# Fitting a two-helix minibinder to a PilZ domain

The surface this binder covers is a patch of strands, bordered by loops and helices, on a PilZ domain-containing protein from Paracoccaceae. It mixes hydrophobic side chains with exposed backbone and a few charges.

Target sequence: MPQMPNEEETRVPLRKSCTLHYPGGILAAETFNISQKGVGIELPSGSQWLNPAAIQSVSIREIGVFDVSVRWKRGTRVGLSFRSQAPAQQTLDSYL

Starting binder, 64 residues: MSEEERREKRKSQLRITAFILAHRMKKILEKAKKNGGKGMSKSDRRRFKKLRRRAKEVRKELEQ

The two are predicted to dock like this:
């Protein structure tokens, strides 16, 4: 096995208020974890009407706004992938 | 995309980086506390110093 730096998503527990943006509106939600490449979102009860594939961006309190694509949905939880990454994320990978 | 938008997107990514670095340092400190409070291994001390140095760089960049 080659000894390469692992590009695994290191997930950090994170509970921050966030806003999901989709065509026609926004939805308040909460993060449950975050990584260099994505964020885990807990949807509020009663939000089953939202097609997660429609989510275009997420605004995370005290962190910023990210363009996203849905990766998975399980019950009230949604995994979102960030579509744009800054060079600082590459630097973090070299430390991890 | 404007220059300001590009800068804000970079800052948003740096804030994610800062959270991850802080988490890693906290895990090393928690391990050291289970080991008697001053029980960082030599390897963990090197790792902690690298994380702290990077965290300082990230914080400085965020202030710009």

Along the binder's first helix, Lys9 forms a salt bridge with target Asp67, while Ser12 and Arg15 hydrogen-bond to the backbone of target Ile63. Binder Ile16, Phe19, Ile20 and His23 cover a stretch that includes target Phe66, Ile34 and Val12. The second helix rests against target Tyr95.

All structures and binding effects here come from computed models of the complex, not from measurements. Every substitution is in the binder, and each mutant is built from and compared with the best design so far.

## Tyrosine in place of Leu14

Problem: Does this substitution impair predicted binding?

Solution: No, it improves predicted binding and is carried forward. Neither side chain touches the target steadily at this stage, so the contacts do not explain the gain.

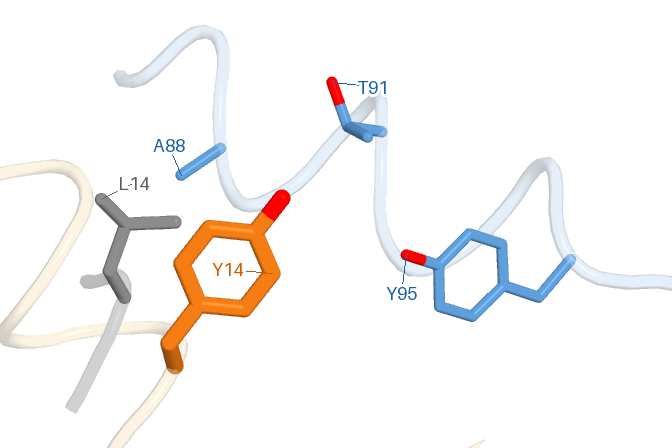
Tyrosine (orange) in place of binder Leu14 (gray), with target Ala88, Thr91 and Tyr95 in blue. Each close-up shows one of several predicted models, with close polar atoms joined by dashes; the text counts only contacts that most of the models share.

## Tyrosine in place of His23

Problem: True or false: this substitution is predicted to favor binding.

Solution: False; it is predicted to disfavor binding, and histidine stays. Both rings lie against target Val12 and Pro13. The larger ring gains no new partner, and the contacts offer no clear cause for the loss.

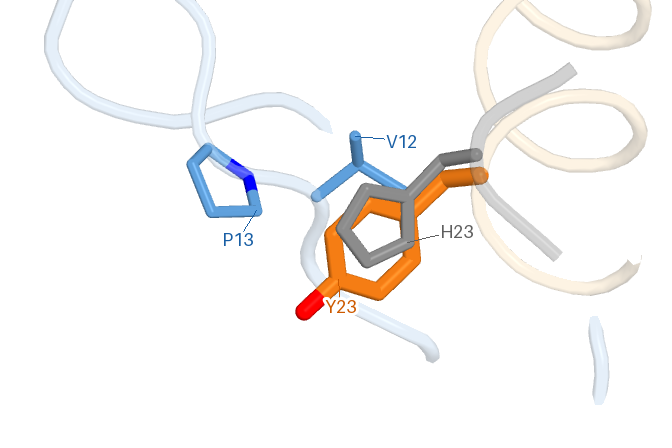
Tyrosine in place of His23, with target Val12 and Pro13.

## Arginine in place of Lys9, valine in place of Ile16, histidine in place of Lys50

Problem: Is this mutant expected to be a stronger binder?

Solution: Yes, far stronger in the model, and all three substitutions are kept. Binder Lys9 has no steady partner in the preceding design, whereas Arg9 forms a salt bridge with target Asp67 and lies against Val65 and Gln85. Arginine's broad, charged tip may anchor this end of the helix.

The smaller Val16 keeps target Ile34 and Phe66 but releases Phe82, and position 50 has no steady contact before or after. The binder also shifts: Ser12 moves its hydrogen bond from target Ile63 to Val65, Thr17 meets target Gln36, and Arg54 leaves target Tyr95. No single substitution can take the credit.

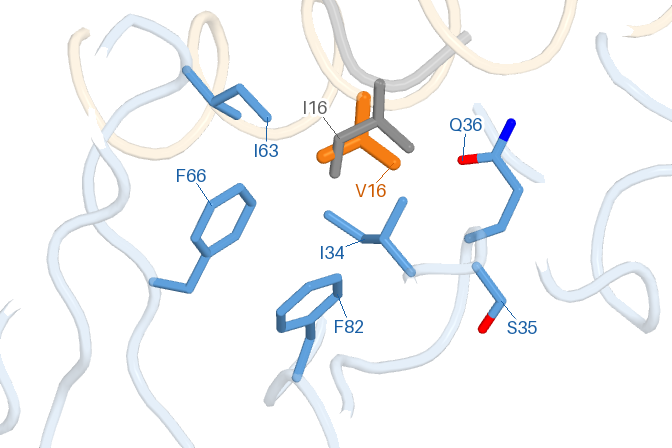
Valine in place of Ile16, with target Ile34, Phe66 and Phe82.

## Glutamate in place of Gln13, tryptophan in place of Leu21, glutamate in place of Arg46

Problem: Is it true that these substitutions leave modelled binding unaffected?

Solution: No, modelled binding drops sharply, and the mutant is discarded. Where Gln13 only grazes the target, Glu13 hydrogen-bonds to the backbone of target Gln85. Position 21 trades target Glu7 for Leu92, and position 46 stays out of contact. These contacts do not explain the loss, though added negative charge or tryptophan's bulk might.

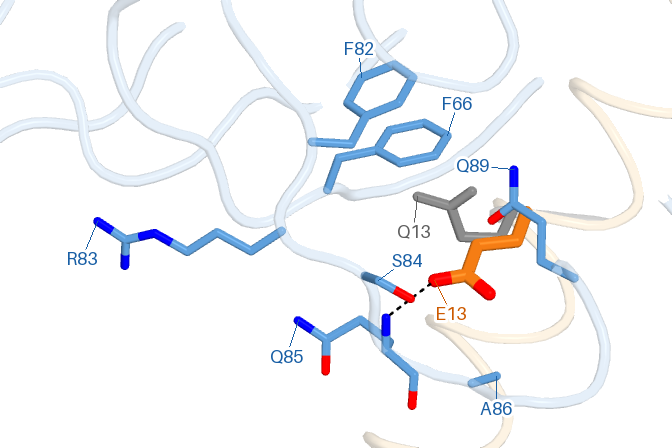
Glutamate in place of Gln13, with target Phe66, Phe82 and Gln85.

## Alanine in place of Met1, tyrosine in place of Ser12, valine in place of His50

Problem: Is this mutant predicted to bind worse than the best design so far?

Solution: Yes, it is predicted to be far worse and is set aside. The model finds no reliable placement for it. Binder Ser12 sits close against target Gly64 and Phe66 while bonding to the Val65 backbone, so a tyrosine ring probably lacks room. Met1 only brushes target Asp67 and His50 has no steady partner, making those positions less likely causes.

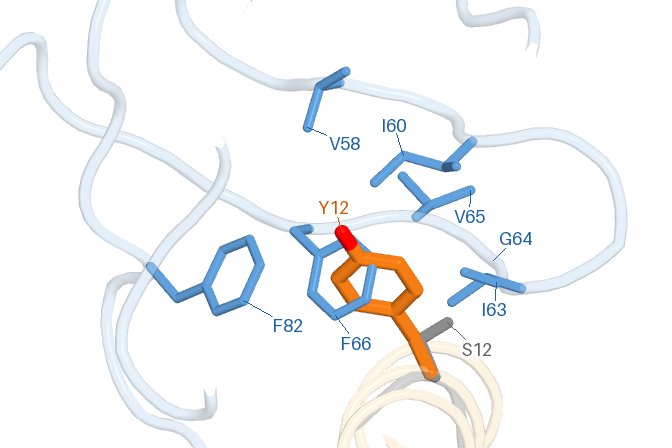
Tyrosine in place of Ser12, overlaid on the earlier pose with target Gly64, Val65 and Phe66.

## Lysine in place of Arg9, isoleucine in place of Leu21, lysine in place of Arg24

Problem: So if I introduce these three, does predicted binding go down?

Solution: Yes, predicted binding drops, and none is kept. Lys9 preserves the salt bridge to target Asp67 but lacks arginine's packing against Val65 and Gln85. The binder shifts, positions 21 and 24 both leave target Glu7, and Lys24 meets target Thr10. Preserving charge alone does not seem to preserve the fit.

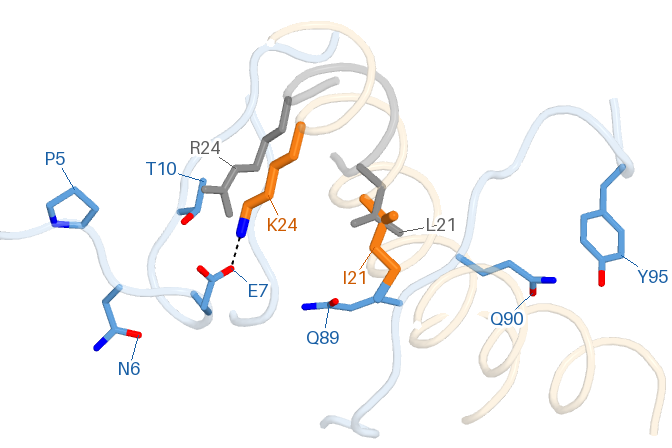
Lysine in place of Arg24 and isoleucine in place of Leu21, with target Glu7 and Thr10.

## Methionine in place of Arg6, arginine in place of Glu8, tyrosine in place of Arg46

Problem: Do these substitutions impair computed binding?

Solution: Yes, computed binding is impaired, so they are dropped. Positions 6 and 46 have no steady contact either way, and position 8 merely skims target Val65 instead of Gly64. The cost may be indirect, since binder Thr17 loses target Gln36 and binder Ile20 loses target Val12.

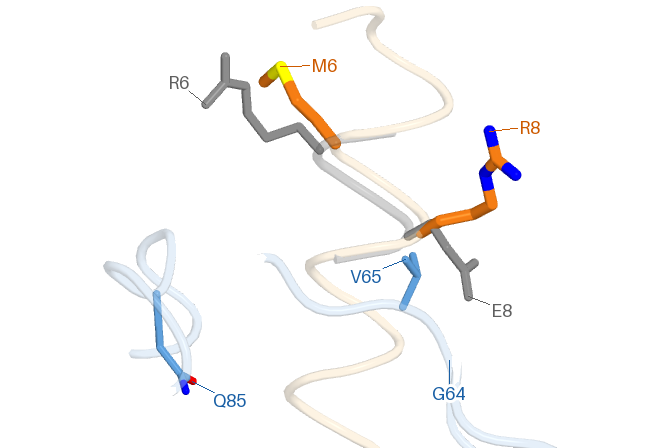
Methionine in place of Arg6 and arginine in place of Glu8, with target Gly64, Val65 and Gln85.

## Glycine in place of Arg9, glutamate in place of Arg15, phenylalanine in place of Ile20

Problem: True or false: this combination is expected to favor binding.

Solution: False; it is expected to disfavor binding heavily and is rejected. No dependable complex emerges, so explanations rest on the old contacts. Glycine cannot replace Arg9's salt bridge to target Asp67. Glutamate's side chain cannot donate a hydrogen bond to the backbone of target Ile63, and phenylalanine may crowd Ile20's site beside target Val12, Ser35 and Gln36.

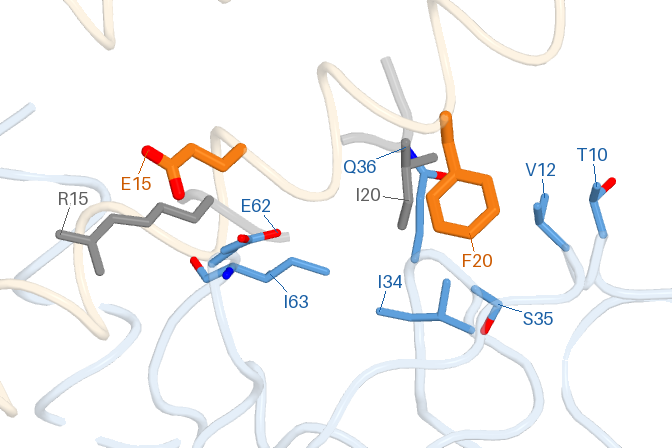
Phenylalanine in place of Ile20 and glutamate in place of Arg15, with target Val12, Gln36 and Ile63.

## Phenylalanine in place of both Gln13 and Arg15, tyrosine in place of Phe19, glycine in place of Leu21

Problem: Is this mutant a stronger binder in the model?

Solution: No, it is modelled as far weaker and is not kept. Phe13 settles against target Phe66 and Phe82, and Tyr19 adds a hydrogen bond to the backbone of target Pro13. However, Phe15 touches target Ile63 without arginine's hydrogen bond, and Gly21 loses target Glu7. The missing bond and glycine's tendency to loosen helices may outweigh the new contacts.

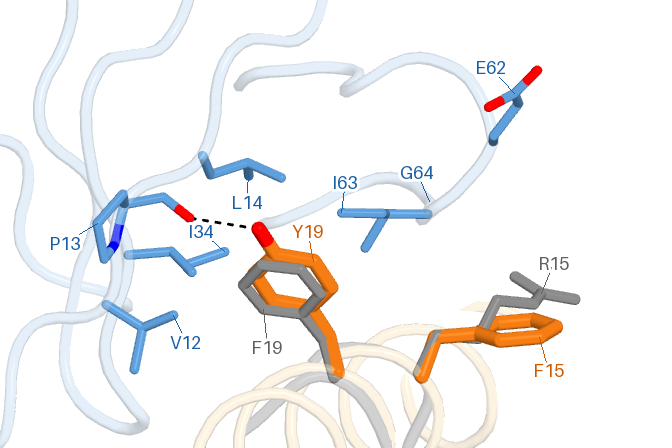
Tyrosine in place of Phe19 and phenylalanine in place of Arg15, with target Pro13, Ile34 and Ile63.

## Arginine in place of Gln13, isoleucine in place of Phe19, glycine in place of Lys38

Problem: Is it true that these substitutions leave predicted binding unaffected?

Solution: No, predicted binding rises, and all three are carried forward. Arg13 turns a glancing contact into a hydrogen bond with the backbone of target Arg83, plus packing against Gln85, which plausibly reflects its longer reach. Ile19 keeps target Val12 and trades Leu14 and Ile34 for Ile63, while binder loop position 38 makes no steady contact. Binder Ile20 and Arg24 also gain target Thr10 as a few other contacts lapse, so the benefit belongs to the set.

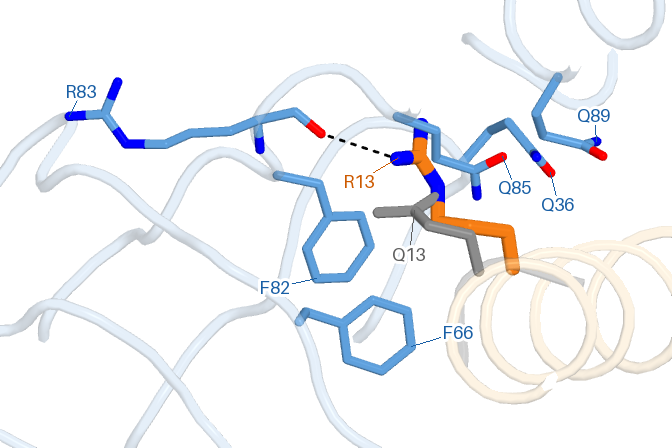
Arginine in place of Gln13, with target Phe82, Arg83 and Gln85.

## Leucine in place of Tyr14, isoleucine in place of Val16, threonine in place of Val58

Problem: Is this mutant computed to bind worse than the best design so far?

Solution: No, computed binding is about equivalent, and the design stays as it is. Ile16 adds target Gln36 and Phe82 to valine's partners. Meanwhile, position 14 loses a contact that tyrosine now makes with target Leu92, and Ser12 loses its bond to target Val65. Position 58 remains out of contact. The gains and losses may cancel.

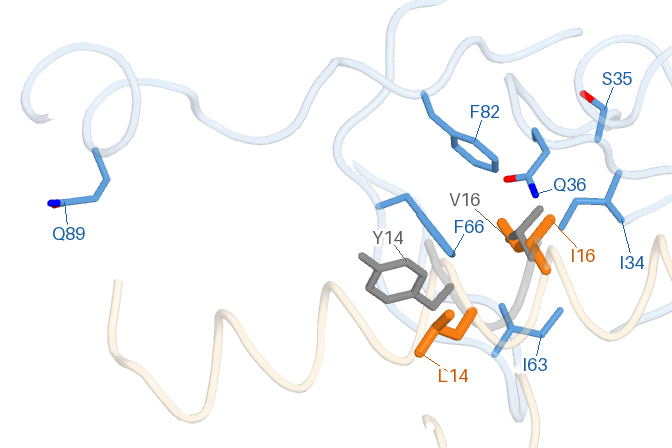
Isoleucine in place of Val16 and leucine in place of Tyr14, with target Ile34, Gln36, Phe66 and Phe82.

## Phenylalanine in place of Ser12, glutamate in place of Arg13, lysine in place of Arg15, valine in place of Ile20

Problem: So if I introduce these four, does expected binding go down?

Solution: Yes, expected binding drops steeply, and the mutant is discarded. Its position on the target is uncertain. Binder Ser12, Arg13 and Arg15 together hydrogen-bond to the target backbone at Ile63, Val65 and Arg83, and all three are replaced. Crowding at position 12 is again plausible, but cannot be separated from the other changes.

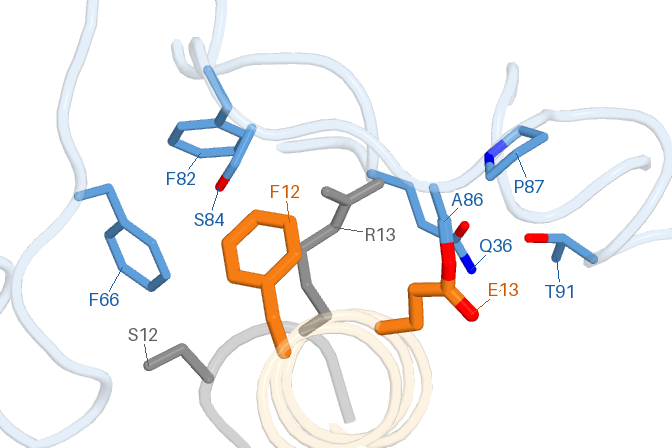
Phenylalanine in place of Ser12 and glutamate in place of Arg13, with target Gln36, Phe66 and Phe82.

## Serine in place of Arg10, phenylalanine in place of Ser12, threonine in place of Arg13, arginine in place of His23

Problem: Does this combination impair modelled binding?

Solution: Yes, modelled binding is severely impaired, and nothing is kept. No trustworthy bound arrangement is found. A ring once more occupies Ser12's close quarters, and threonine is probably too short to reach target Arg83. His23's contact with target Val12 is also at risk, whereas Arg10 has no steady contact to lose.

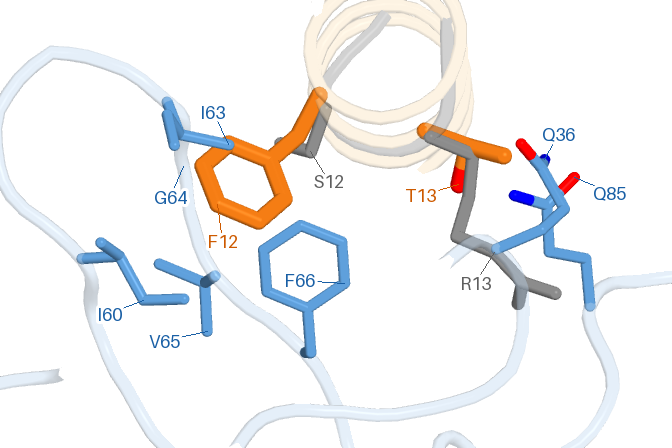
Phenylalanine in place of Ser12 and threonine in place of Arg13, overlaid on the earlier pose with target Gly64, Phe66 and Gln85.

## Proline in place of Glu3, alanine in place of Ser12, leucine in place of Tyr14, tyrosine in place of His23

Problem: True or false: these substitutions are predicted to favor binding.

Solution: True. Predicted binding improves, and all four are kept. Ala12 gives up serine's hydrogen bonds yet still nestles against target Gly64 and Phe66, suggesting that small size matters more here than a hydroxyl. Tyr23 covers target Thr10, Val12 and Pro13, where histidine reaches only Val12. Pro3 makes no steady contact, and binder Leu14 lets go of target Leu92.

Elsewhere, Thr17 meets target Leu96, and Arg54 hydrogen-bonds to the backbone of target Tyr95 and Leu96. Tyr23 alone is unfavorable in an earlier design, and Leu14 reverses an earlier gain. Either their effects depend on the surrounding sequence, or the other substitutions outweigh them.

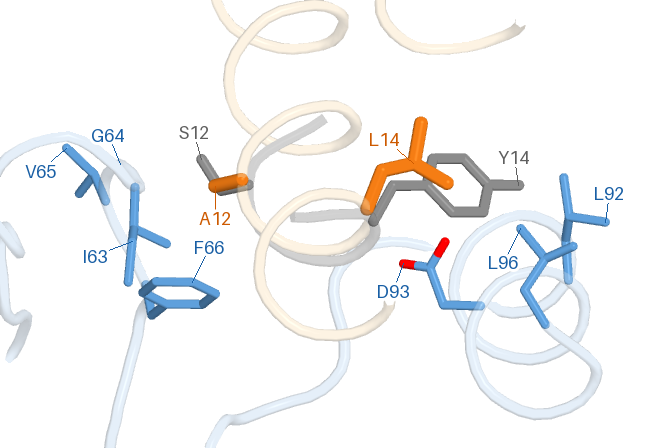
Alanine in place of Ser12 and leucine in place of Tyr14, with target Gly64, Phe66 and Leu92.

## Lysine in place of Arg15, asparagine in place of Val16, valine in place of Ile19

Problem: Is this mutant expected to be a stronger binder?

Solution: No, it is expected to be far weaker and is dropped. The model cannot settle on how it docks. Asparagine puts a polar amide where valine meets the hydrophobic target residues Ile34 and Phe66, which is probably costly. Lysine and the shorter Val19 may also loosen the hold that Arg15 and Ile19 have on target Ile63.

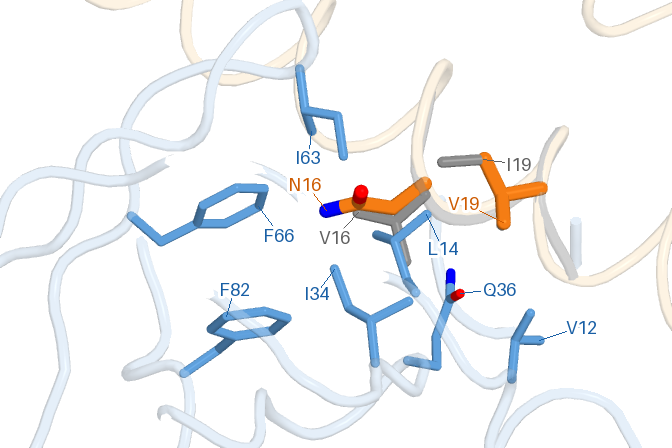
Asparagine in place of Val16 and valine in place of Ile19, overlaid on the earlier pose with target Ile34, Ile63 and Phe66.

## Valine in place of Ile20, alanine in place of Leu21, threonine in place of Ser41

Problem: Is it true that these substitutions leave computed binding unaffected?

Solution: Yes, computed binding is essentially unaffected, and they are not adopted. Val20 keeps target Thr10 and exchanges Ser35 and Gln36 for Val12. Ala21 loses only a faint touch on target Leu96, and loop position 41 has no steady partner. Binder Arg54's backbone bonds also disappear, which suggests they are dispensable.

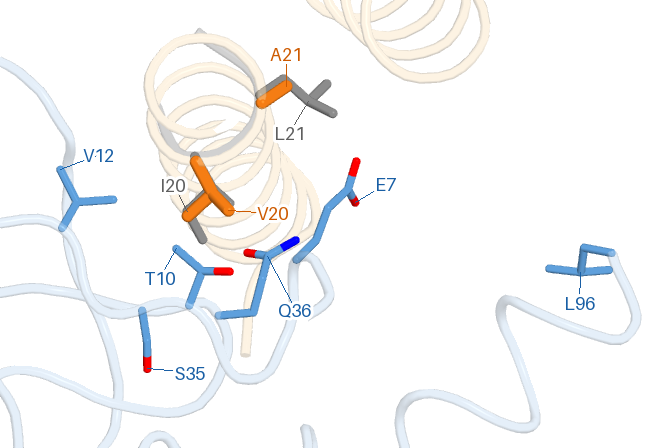
Valine in place of Ile20 and alanine in place of Leu21, with target Thr10, Val12 and Leu96.

## Glutamine in place of both Arg6 and Arg13, lysine in place of Ile20

Problem: Is this mutant predicted to bind worse than the best design so far?

Solution: Yes, it is predicted to be far worse and is rejected. Gln13 leans on target Phe66 but lacks the bond to Arg83. Lys20 only skims the surface, losing isoleucine's packing against target Thr10, Ser35 and Gln36, perhaps because its charge is hard to bury. Position 6 stays out of contact, while binder Thr17 and Arg54 lose their hold on target Leu96.

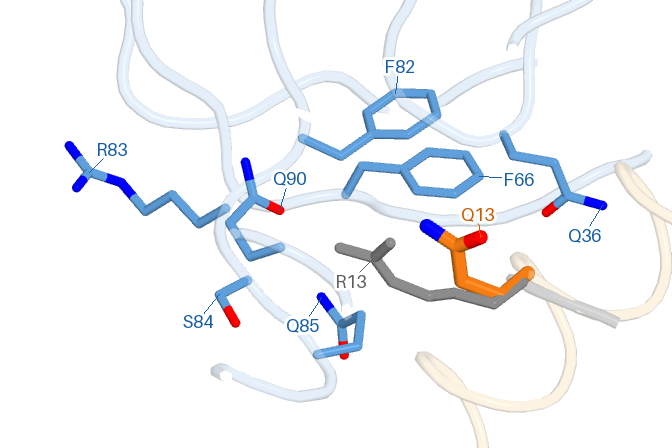
Glutamine in place of Arg13, with target Phe66, Arg83 and Gln85.

## The final design and what this target wants

The overall best design is the mutant that brings in Pro3, Ala12 and Tyr23 and restores Leu14. It inherits Arg9, Arg13, Val16, Ile19, Gly38 and His50. Its interface is modelled with confidence, and its predicted binding is far better than that of the starting design.

Final sequence: MSPEERRERRKARLRVTAIILAYRMKKILEKAKKNGGGGMSKSDRRRFKHLRRRAKEVRKELEQ

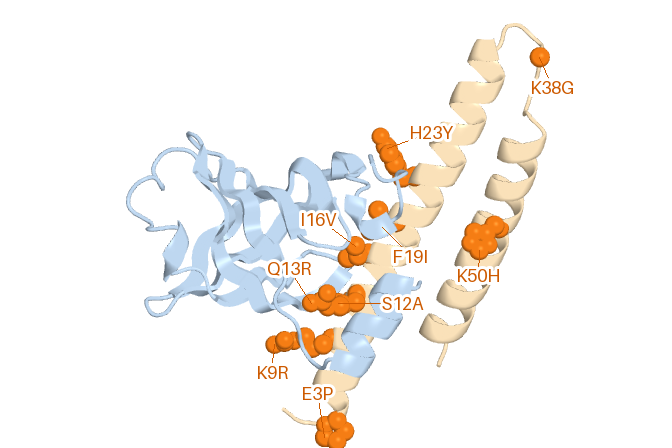
The final complex, with the target pale blue, the binder pale orange and side chains that differ from the start as orange spheres.

The predictions favor an interface carried by the binder's first helix, with compact hydrophobic side chains at its center. Valine or isoleucine suits position 16, over target Ile34 and Phe66. Isoleucine suits position 19, against target Val12 and Ile63, and isoleucine or valine suits position 20, near target Thr10. Position 12 appears to need a small residue, alanine or serine, to fit against target Gly64 and Phe66.

Around this center, the predictions favor arginine at position 9 for target Asp67, and at positions 13 and 15 for the backbone of target Arg83 and Ile63, respectively. A ring at position 23 covers target Val12, though the choice between histidine and tyrosine may depend on context.

The models argue against aromatic bulk at position 12, a polar residue at 16, lysine or phenylalanine at 20, and glutamate at 13 or 15. Each warning comes from mutants with several substitutions, and the most often repeated is the one against a large ring at position 12.